# Single replacements in an antibody Fv designed against quinol monooxygenase YgiN

Target, quinol monooxygenase YgiN from Microbacteriaceae: MTLRHVVTWTFAEPDPAARMRQLLEFKALLDALPPVIPEILALEVGINELYPDANWHITLVSEFADQAALERYQVHPAHKAVIEHNRGRTSGRAAVDFTVA

Starting Fv: VH: EVQLVQSGAEVKKPGASVKVSCKASGYTSDYDLIHWVRQAPGQGLEWIGGIYPGDEVTKYRQKFQGRVTMTADTSTSTVYMELSSLRSEDTAVYYCARTTVYLEPGKITGLIDVWGQGTLVTVSS VL: DVQVTQSPSSLSASVGDRVTITCRSSQSSSRLKTKTFLSWYLHKPGKAPQLLIYEVSNRLSGVPDRFSGSGSGTDFTLTISSLQPEDFATYYCMQHGAARLTFGQGTKVEIK

The predicted pose of the binder on its target:
């Protein structure tokens, strides 16, 4: 049994080209976490490709052994650095955490 | 610029312990990860484990679990690897290596491109 | 656990030859496609390992363009397009994730 951690964001930047550069940068930072954060069992980042007027901009889908592992990840310095780099860019965040077999 | 400088060569008898140090200069990251890797004569590179110096969270290869201890002294920017119950097959050059960390756009975090000079540990009866 | 198998274990070549070294990693059972961090190192006796290629195909700054990396999934390749005298060394692939490093067995490139 593992814990699935799903987070989706919107970005505040109104210009689509500038926003895409920010999304690509955020994805690159998130993609670099698994080598340095042992709690991450798996991690995939997707930038929205459909329904741009309705859908949010970017999502993280990740796996952890349990809630304690997720909490260690959230306070990990590498994770905090990614969040700090992204400060002021996001305009919305939604999260769902659920158990999978 | 980050440099890693290791302690000098050691000669040990079977059953003893060895403690190798790795001192960083230019360290500035909250999430540095220091790895230890060894190479025995005629063998390839073998990962031993790694440590986050700030909170001393460690990860060891299972083969070494119970024989290796990694510690850090952040006041001197130094990490240590101690290997106990030494055997002749532990004769190797031991390297420390740092995960390169940059908080700049376009730089890659997670690279392991900065290595110490190596420390020869010889275990002989 | 990730396992990494490298081939050949050794090869003999002449200056100017094209050299190809392969690396195969075990596949994760996770359905999520986590980014692959596979690197290539050059290692000479008495020297620290030297990073050549990171993230499968990206040449580290200062590495000559005769070195190239490629691959996807579980199969990866280091190519040296025209071997130079300084390239006789042992080459390692390495995959890292979950704060672990896994090295291939190494490929010794020797002068013919």
């Amino acid at each position: 049994m593992t814990l699935r951690h799903v987070v989706t964001w919107t970005f505040a930047e109104p210009d689509p080209a500038a926003r895409m550069r920010q999304l690509l940068e955020f994805k690159a930072l998130l993609d670099a976490l698994p080598p340095v954060i042992p709690e991450i069992l798996a991690l995939e980042v997707g930038i929205n490709e459909l329904y741009p007027d309705a859908n949010w901009h970017i999502t993280l889908v990740s796996e952890f052994a349990d809630q304690a592992a997720l909490e260690r990840y959230q306070v990990h310095p590498a994770h905090k650095a990614v969040i700090e780099h992204n400060r002021g860019r996001t305009s919305g965040r939604a999260a769902v955490d659920f158990t999978v077999a | 610029e980050v440099q890693l400088v290791q302690s000098g060569a050691e000669v040990k008898k079977p059953g003893a312990s060895v403690k190798v140090s790795c001192k960083a200069s230019g360290y500035t990251s909250d999430y540095d990860l220091i790895h230890w890797v060894r190479q025995a004569p005629g063998q390839g590179l073998e990962w031993i484990g790694g440590i986050y110096p700030g909170d001393e969270v460690t990860k060891y290869r299972q083969k070494f679990q119970g024989r290796v201890t990694m510690t850090a002294d952040t006041s001197t920017s130094t990490v240590y690897m101690e290997l106990s119950s030494l055997r002749s097959e532990d004769t190797a050059v031991y390297y420390c290596a740092r995960t390169t960390v940059y908080l700049e756009p376009g730089k890659i975090t997670g690279l392991i491109d900065v290595w110490g000079q190596g420390t020869l540990v010889t275990v002989s009866s | 656990d990730v396992q990494v198998t490298q081939s050949p274990s050794s090869l003999s070549a002449s200056v100017g030859d094209r050299v190809t070294i392969t690396c195969r990693s075990s596949q994760s059972s996770s359905r999520l496609k986590t980014k692959t961090f596979l690197s290539w190192y050059l290692h000479k006796p008495g020297k620290a390992p030297q990073l050549l290629i990171y993230e499968v195909s990206n040449r580290l700054s200062g590495v000559p363009d005769r070195f190239s990396g490629s691959g996807s999934g579980t199969d990866f390749t280091l190519t040296i397009s025209s071997l130079q005298p300084e390239d006789f060394a042992t080459y390692y692939c390495m995959q890292h994730g979950a704060a672990r490093l896994t090295f291939g067995q190494g490929t010794k490139v020797e002068i013919k």

Binder residues carry the prefix VH or VL, and all others belong to the target. Numbering is sequential along each chain and follows no antibody scheme. All structures and binding effects are computed predictions that only experiment could confirm.

The site centres on a target loop containing Pro34, Pro35, Val36 and Pro38. Around it lie a helix bearing Asp31 and Ala32, strands bearing Ala42 to Glu44 and Val61 to Glu63, and a mostly helical stretch from Arg72 to His85. In the starting design, CDR-L1 reaches the first helix and the strands, CDR-L3 and CDR-H2 meet the loop, and CDR-H1 and CDR-H3 touch Pro77 and Ala81, respectively. Each trial makes one replacement in the parent sequence, the best design up to that point, and is compared with it.

Trial 1. VH D30A is predicted to be neutral for binding. Neither aspartate nor alanine holds a steady target contact at this CDR-H1 position, which probably explains why the charge is dispensable. Elsewhere, VH Pro105 gains a contact with Glu25 and VL Phe37 loses one with Ala32. The parent sequence is retained.

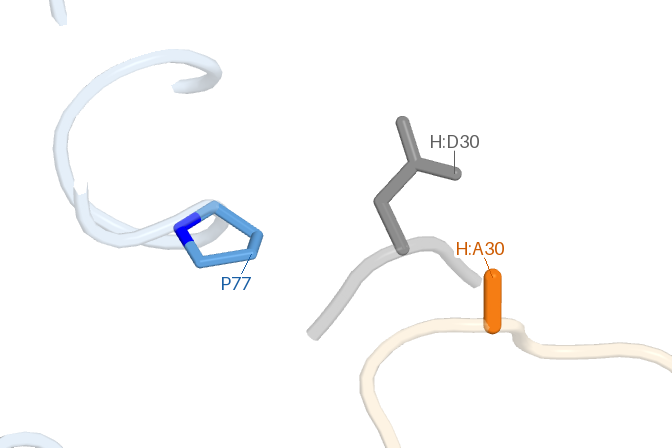
VH D30A near target Pro77, with the old side chain in gray, the new one in orange and the target in blue. Here and below, any dashes link polar atoms that lie close in one sampled model; the text goes by what most predictions agree on, which may be fewer bonds.

Trial 2. With VH G110E, interaction with the target is predicted to be disfavoured. VH Gly110, in CDR-H3, only grazes Val36, and the variant cannot be placed on the target with confidence. A plausible reading is that a long, charged side chain fits poorly beside this nonpolar part of the loop. Glycine stays.

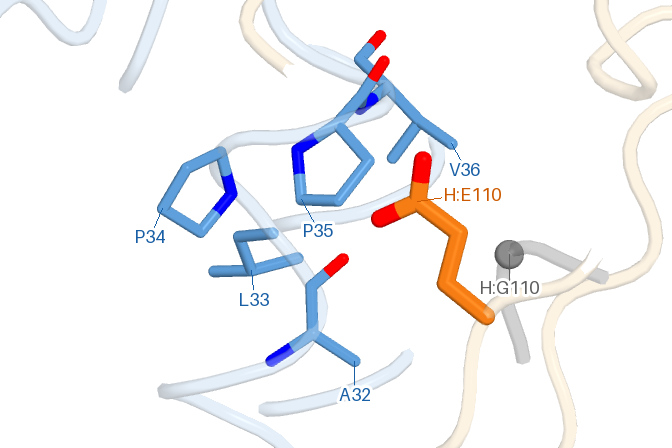
VH G110E laid onto the parent's pose, beside target residues Ala32 to Val36.

Trial 3. Given VL L32R, the variant is expected to fall far short of the parent sequence in binding the target. VL Leu32, in CDR-L1, rests against Ala42, Glu44, Val61 and Ser62 on the strands. The arginine variant has no reliable pose, although acidic target residues lie nearby. This patch appears to need compact hydrophobic packing more than a complementary charge, and leucine is kept.

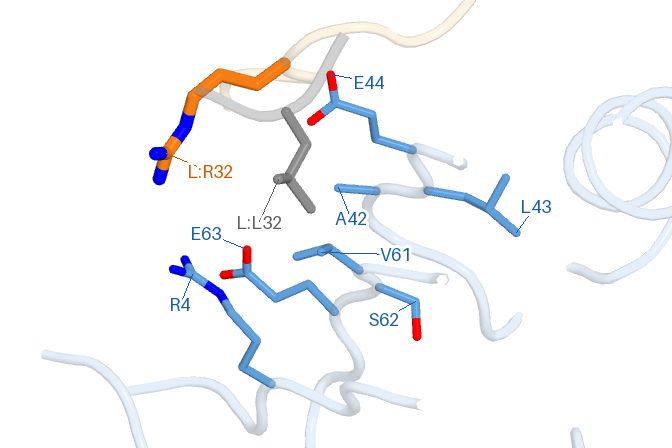
VL L32R with target Arg4, Ala42 to Glu44 and Val61 to Glu63.

Trial 4. The VH D30R mutant is classified as neutral in predicted affinity. Like the aspartate it replaces, arginine finds no lasting partner on the target, while VH Pro105 again picks up Glu25. Negative, neutral and positive side chains thus score alike here, as expected of a position outside the interface. The parent sequence is unchanged.

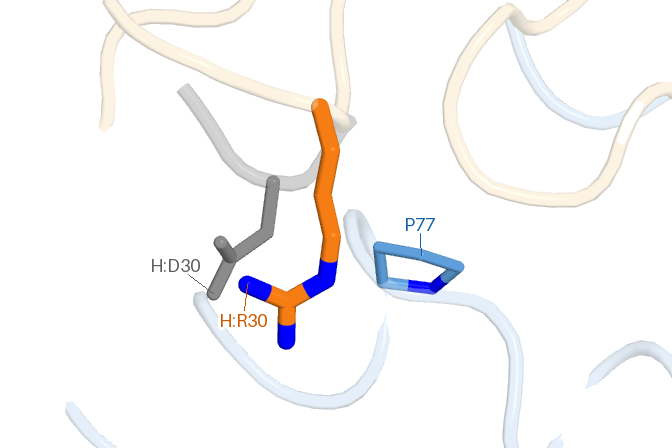
VH D30R near target Pro77.

Trial 5. Computed binding affinity following VL F37Y is lower. The CDR-L1 phenylalanine lies against Asp31, Ala32 and Pro35, where the helix runs into the loop. Tyrosine adds only a hydroxyl, yet the binding pose becomes uncertain. The hydroxyl may lack room or a hydrogen-bond partner, though no modelled contacts are available to show this. Phenylalanine is retained.

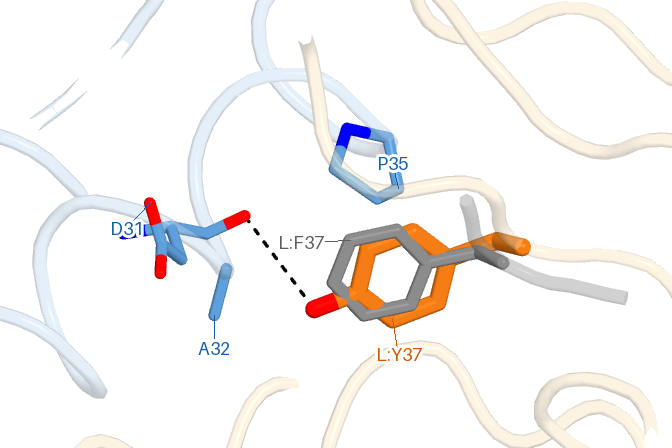
VL F37Y with target Asp31, Ala32 and Pro35.

Trial 6. VH Y52H is predicted to be strongly favourable for binding. The CDR-H2 tyrosine hydrogen-bonds to the Val36 backbone and touches Pro38 and His76, whereas histidine keeps only the Pro38 contact. The gains appear at other positions: VH Asp55 packs against Arg72 and forms a salt bridge with it, and VH Tyr31 reaches His76. The smaller ring may let the VH loops settle into a better arrangement on the target. This variant becomes the parent sequence.

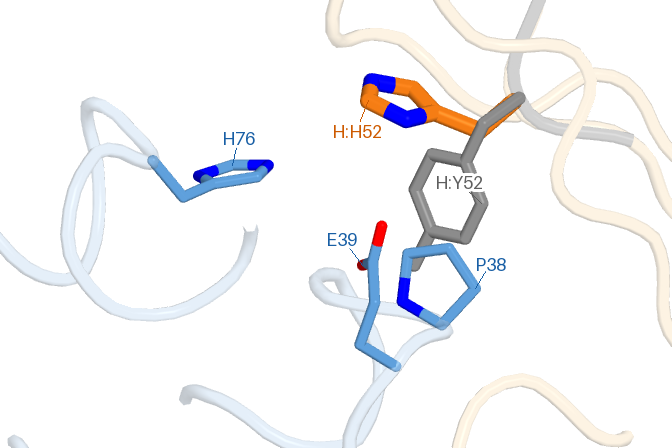
VH Y52H with target Pro38, Glu39 and His76, the old binder laid onto the new pose.

Trial 7. With VH H52E, the modelled interaction with the target is disfavoured. Glutamate gives up the histidine's contact with Pro38 and instead touches and hydrogen-bonds to His76, while VH Pro105 gains His85. However, the salt bridge from VH Asp55 to Arg72 disappears, as does the contact of VH Tyr31 with His76. These losses probably outweigh the new hydrogen bond, and the parent sequence keeps histidine.

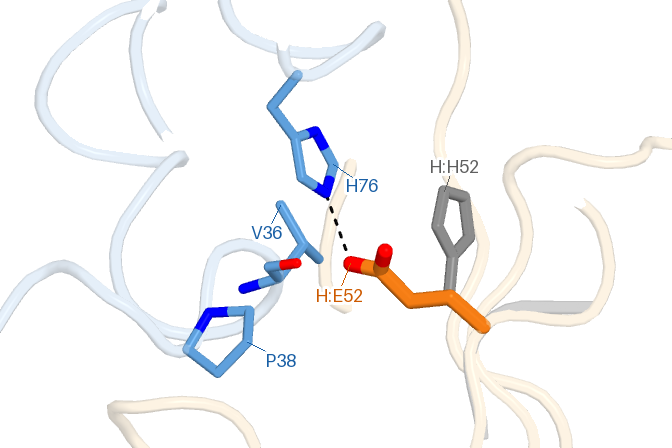
VH H52E with target Val36, Pro38 and His76, the old binder laid onto the new pose.

Trial 8. Given VL T34V, the variant is expected to bind less well than the parent sequence. VL Thr34, in CDR-L1, sits against Pro34 and hydrogen-bonds to the Leu43 backbone. Valine, similar in shape but without a hydroxyl, keeps Pro34 and adds Ala42 but loses that bond. The backbone hydrogen bond from VL Lys33 to Glu44 also goes, as do the contacts of VH Leu33 with Val36 and VH Val57 with Arg72. The hydroxyl seems to anchor CDR-L1 to the strand, and threonine stays.

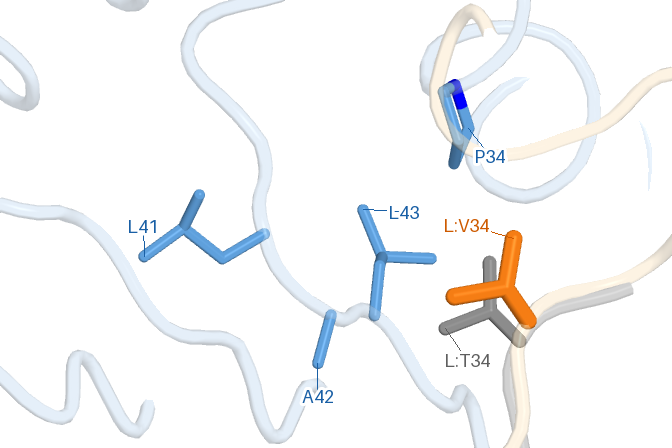
VL T34V with target Pro34, Leu41, Ala42 and Leu43.

Trial 9. The VH I108R mutant is predicted to be affinity-reducing. VH Ile108, in CDR-H3, covers a nonpolar helical patch made of Leu29, Ala32 and Ala78. Arginine makes no steady target contact, and VH Leu33 loses its contact with Pro38. The patch presumably offers nothing to repay the removal of a charged group from water. Isoleucine is kept.

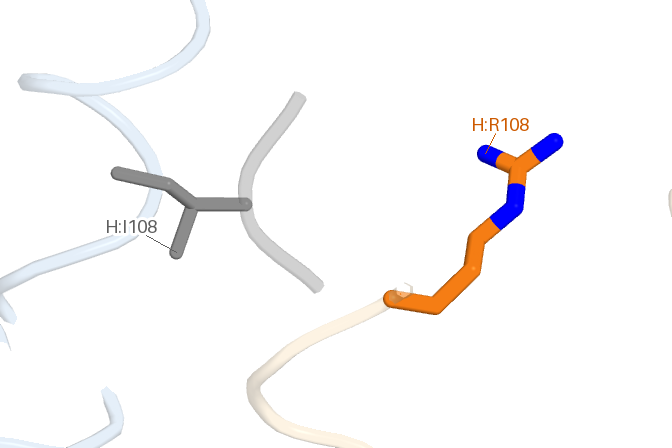
VH I108R, with the old binder laid onto the new pose.

Trial 10. Predicted binding affinity following VL H96N is higher. In the parent sequence, this CDR-L3 histidine touches Pro35 and hydrogen-bonds to its backbone. Asparagine keeps the packing without the bond, VL Ala99 gains a contact with Pro35, and VH Val57 loses one with Arg72. A smaller side chain may let CDR-L3 fit more closely around the proline, although the contacts do not fully explain the gain. The replacement joins VH Y52H in the parent sequence.

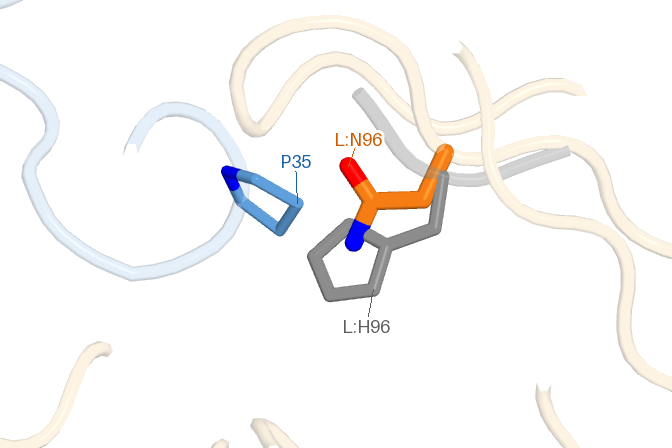
VL H96N with target Pro35.

Trial 11. VH H52E, now made alongside VL Asn96, is computed to be favourable for binding. This time glutamate keeps the histidine's Pro38 contact while adding the hydrogen bond to His76, and the salt bridge from VH Asp55 to Arg72 survives. The new bond apparently outweighs the closeness of like-charged Glu39. This variant differs from that of trial 7 only at VL position 96, so a change in one chain can reverse the predicted effect of a replacement in the other. VH Glu52 is carried forward.

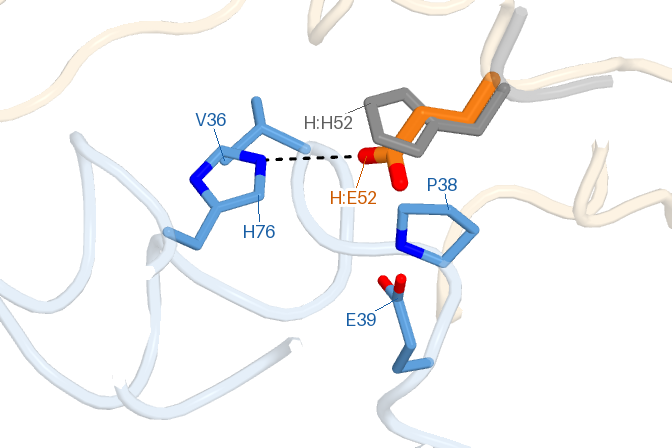
VH H52E with target Val36, Pro38, Glu39 and His76.

Trial 12. With VH L33I, interaction with the target is predicted to be essentially unaffected. Both isomers contact Val36 and Pro38 from CDR-H1, suggesting that this nonpolar surface accepts either branching pattern. The parent sequence keeps leucine.

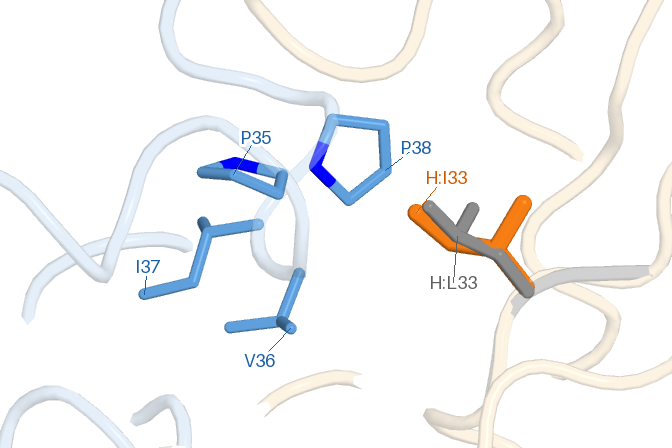
VH L33I with target residues Pro35 to Pro38.

Trial 13. Given VH L103I, the variant is expected to roughly equal the parent sequence in binding the target. The CDR-H3 leucine spans Pro77, Ala78 and Ala81, while isoleucine reaches only Ala81. The extra packing along this helix seems to contribute little. The replacement is not adopted.

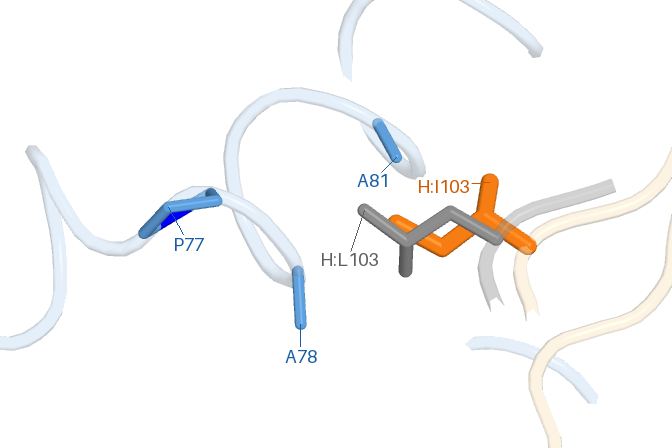
VH L103I with target Pro77, Ala78 and Ala81.

Trial 14. VL A99L is predicted to be unfavourable for binding. In the parent sequence, this CDR-L3 alanine makes a backbone-to-backbone hydrogen bond with Pro34 and lies against Pro35. Leucine loses both and touches Pro38 instead, while VH Lys59 loses its packing against Pro38 and VL Asn96 its packing against Pro35. The larger side chain probably pushes CDR-L3 out of its close fit with the target loop. Alanine stays.

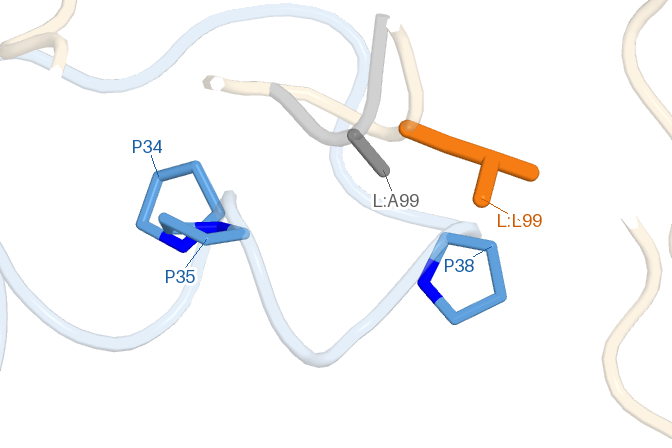
VL A99L with target Pro34, Pro35 and Pro38.

Trial 15. The VH E52L mutant is classified as neutral in computed affinity. Leucine keeps the Pro38 contact but cannot hydrogen-bond to His76, and VH Leu33 loses its contact with Val36. Removing the negative charge beside Glu39 may offset these losses. The parent sequence retains glutamate.

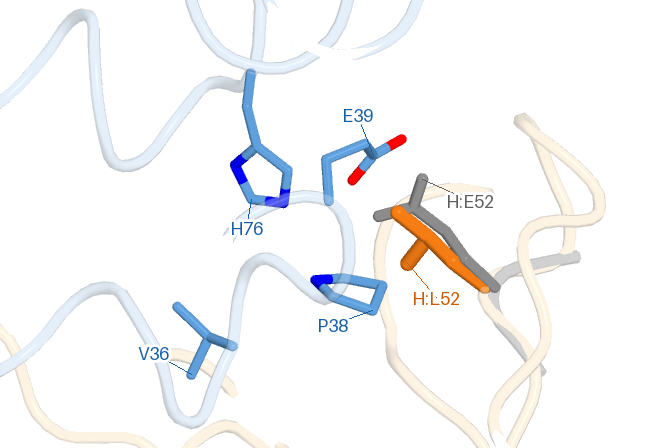
VH E52L with target Val36, Pro38, Glu39 and His76.

The best design overall is that of trial 11. It differs from the start by VH Y52E and VL H96N, is predicted to bind far better, and has a confidently modelled interface.

Final Fv: VH: EVQLVQSGAEVKKPGASVKVSCKASGYTSDYDLIHWVRQAPGQGLEWIGGIEPGDEVTKYRQKFQGRVTMTADTSTSTVYMELSSLRSEDTAVYYCARTTVYLEPGKITGLIDVWGQGTLVTVSS VL: DVQVTQSPSSLSASVGDRVTITCRSSQSSSRLKTKTFLSWYLHKPGKAPQLLIYEVSNRLSGVPDRFSGSGSGTDFTLTISSLQPEDFATYYCMQNGAARLTFGQGTKVEIK

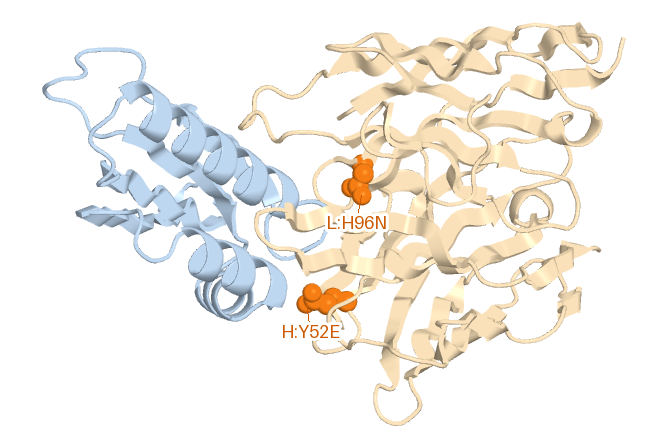
The final complex, with the target in pale blue, the binder in pale orange and the side chains that differ from the start as orange spheres.

The predictions favour a binder that fits closely around the target loop from Pro34 to Pro38 and places nonpolar side chains on the surfaces beside it. These are VL Leu32 on the strands, VL Phe37 at the end of the helix and VH Ile108 on Leu29 and Ala32. Polar anchors complete the interface, notably VL Thr34 at the Leu43 backbone and VH Asp55 at Arg72.

Near the loop, the predictions prefer modest size: glycine at VH 110, alanine at VL 99 and asparagine over histidine at VL 96. VH 52 does best with a side chain smaller than tyrosine that keeps contact with Pro38, and glutamate and leucine serve about equally alongside VL Asn96. VH 30 tolerates either charge, and VH 33 and VH 103 accept leucine or isoleucine. The replacements to avoid are arginine at VL 32 or VH 108, glutamate at VH 110, a bulky residue at VL 99, an added hydroxyl at VL 37 and the loss of the hydroxyl at VL 34.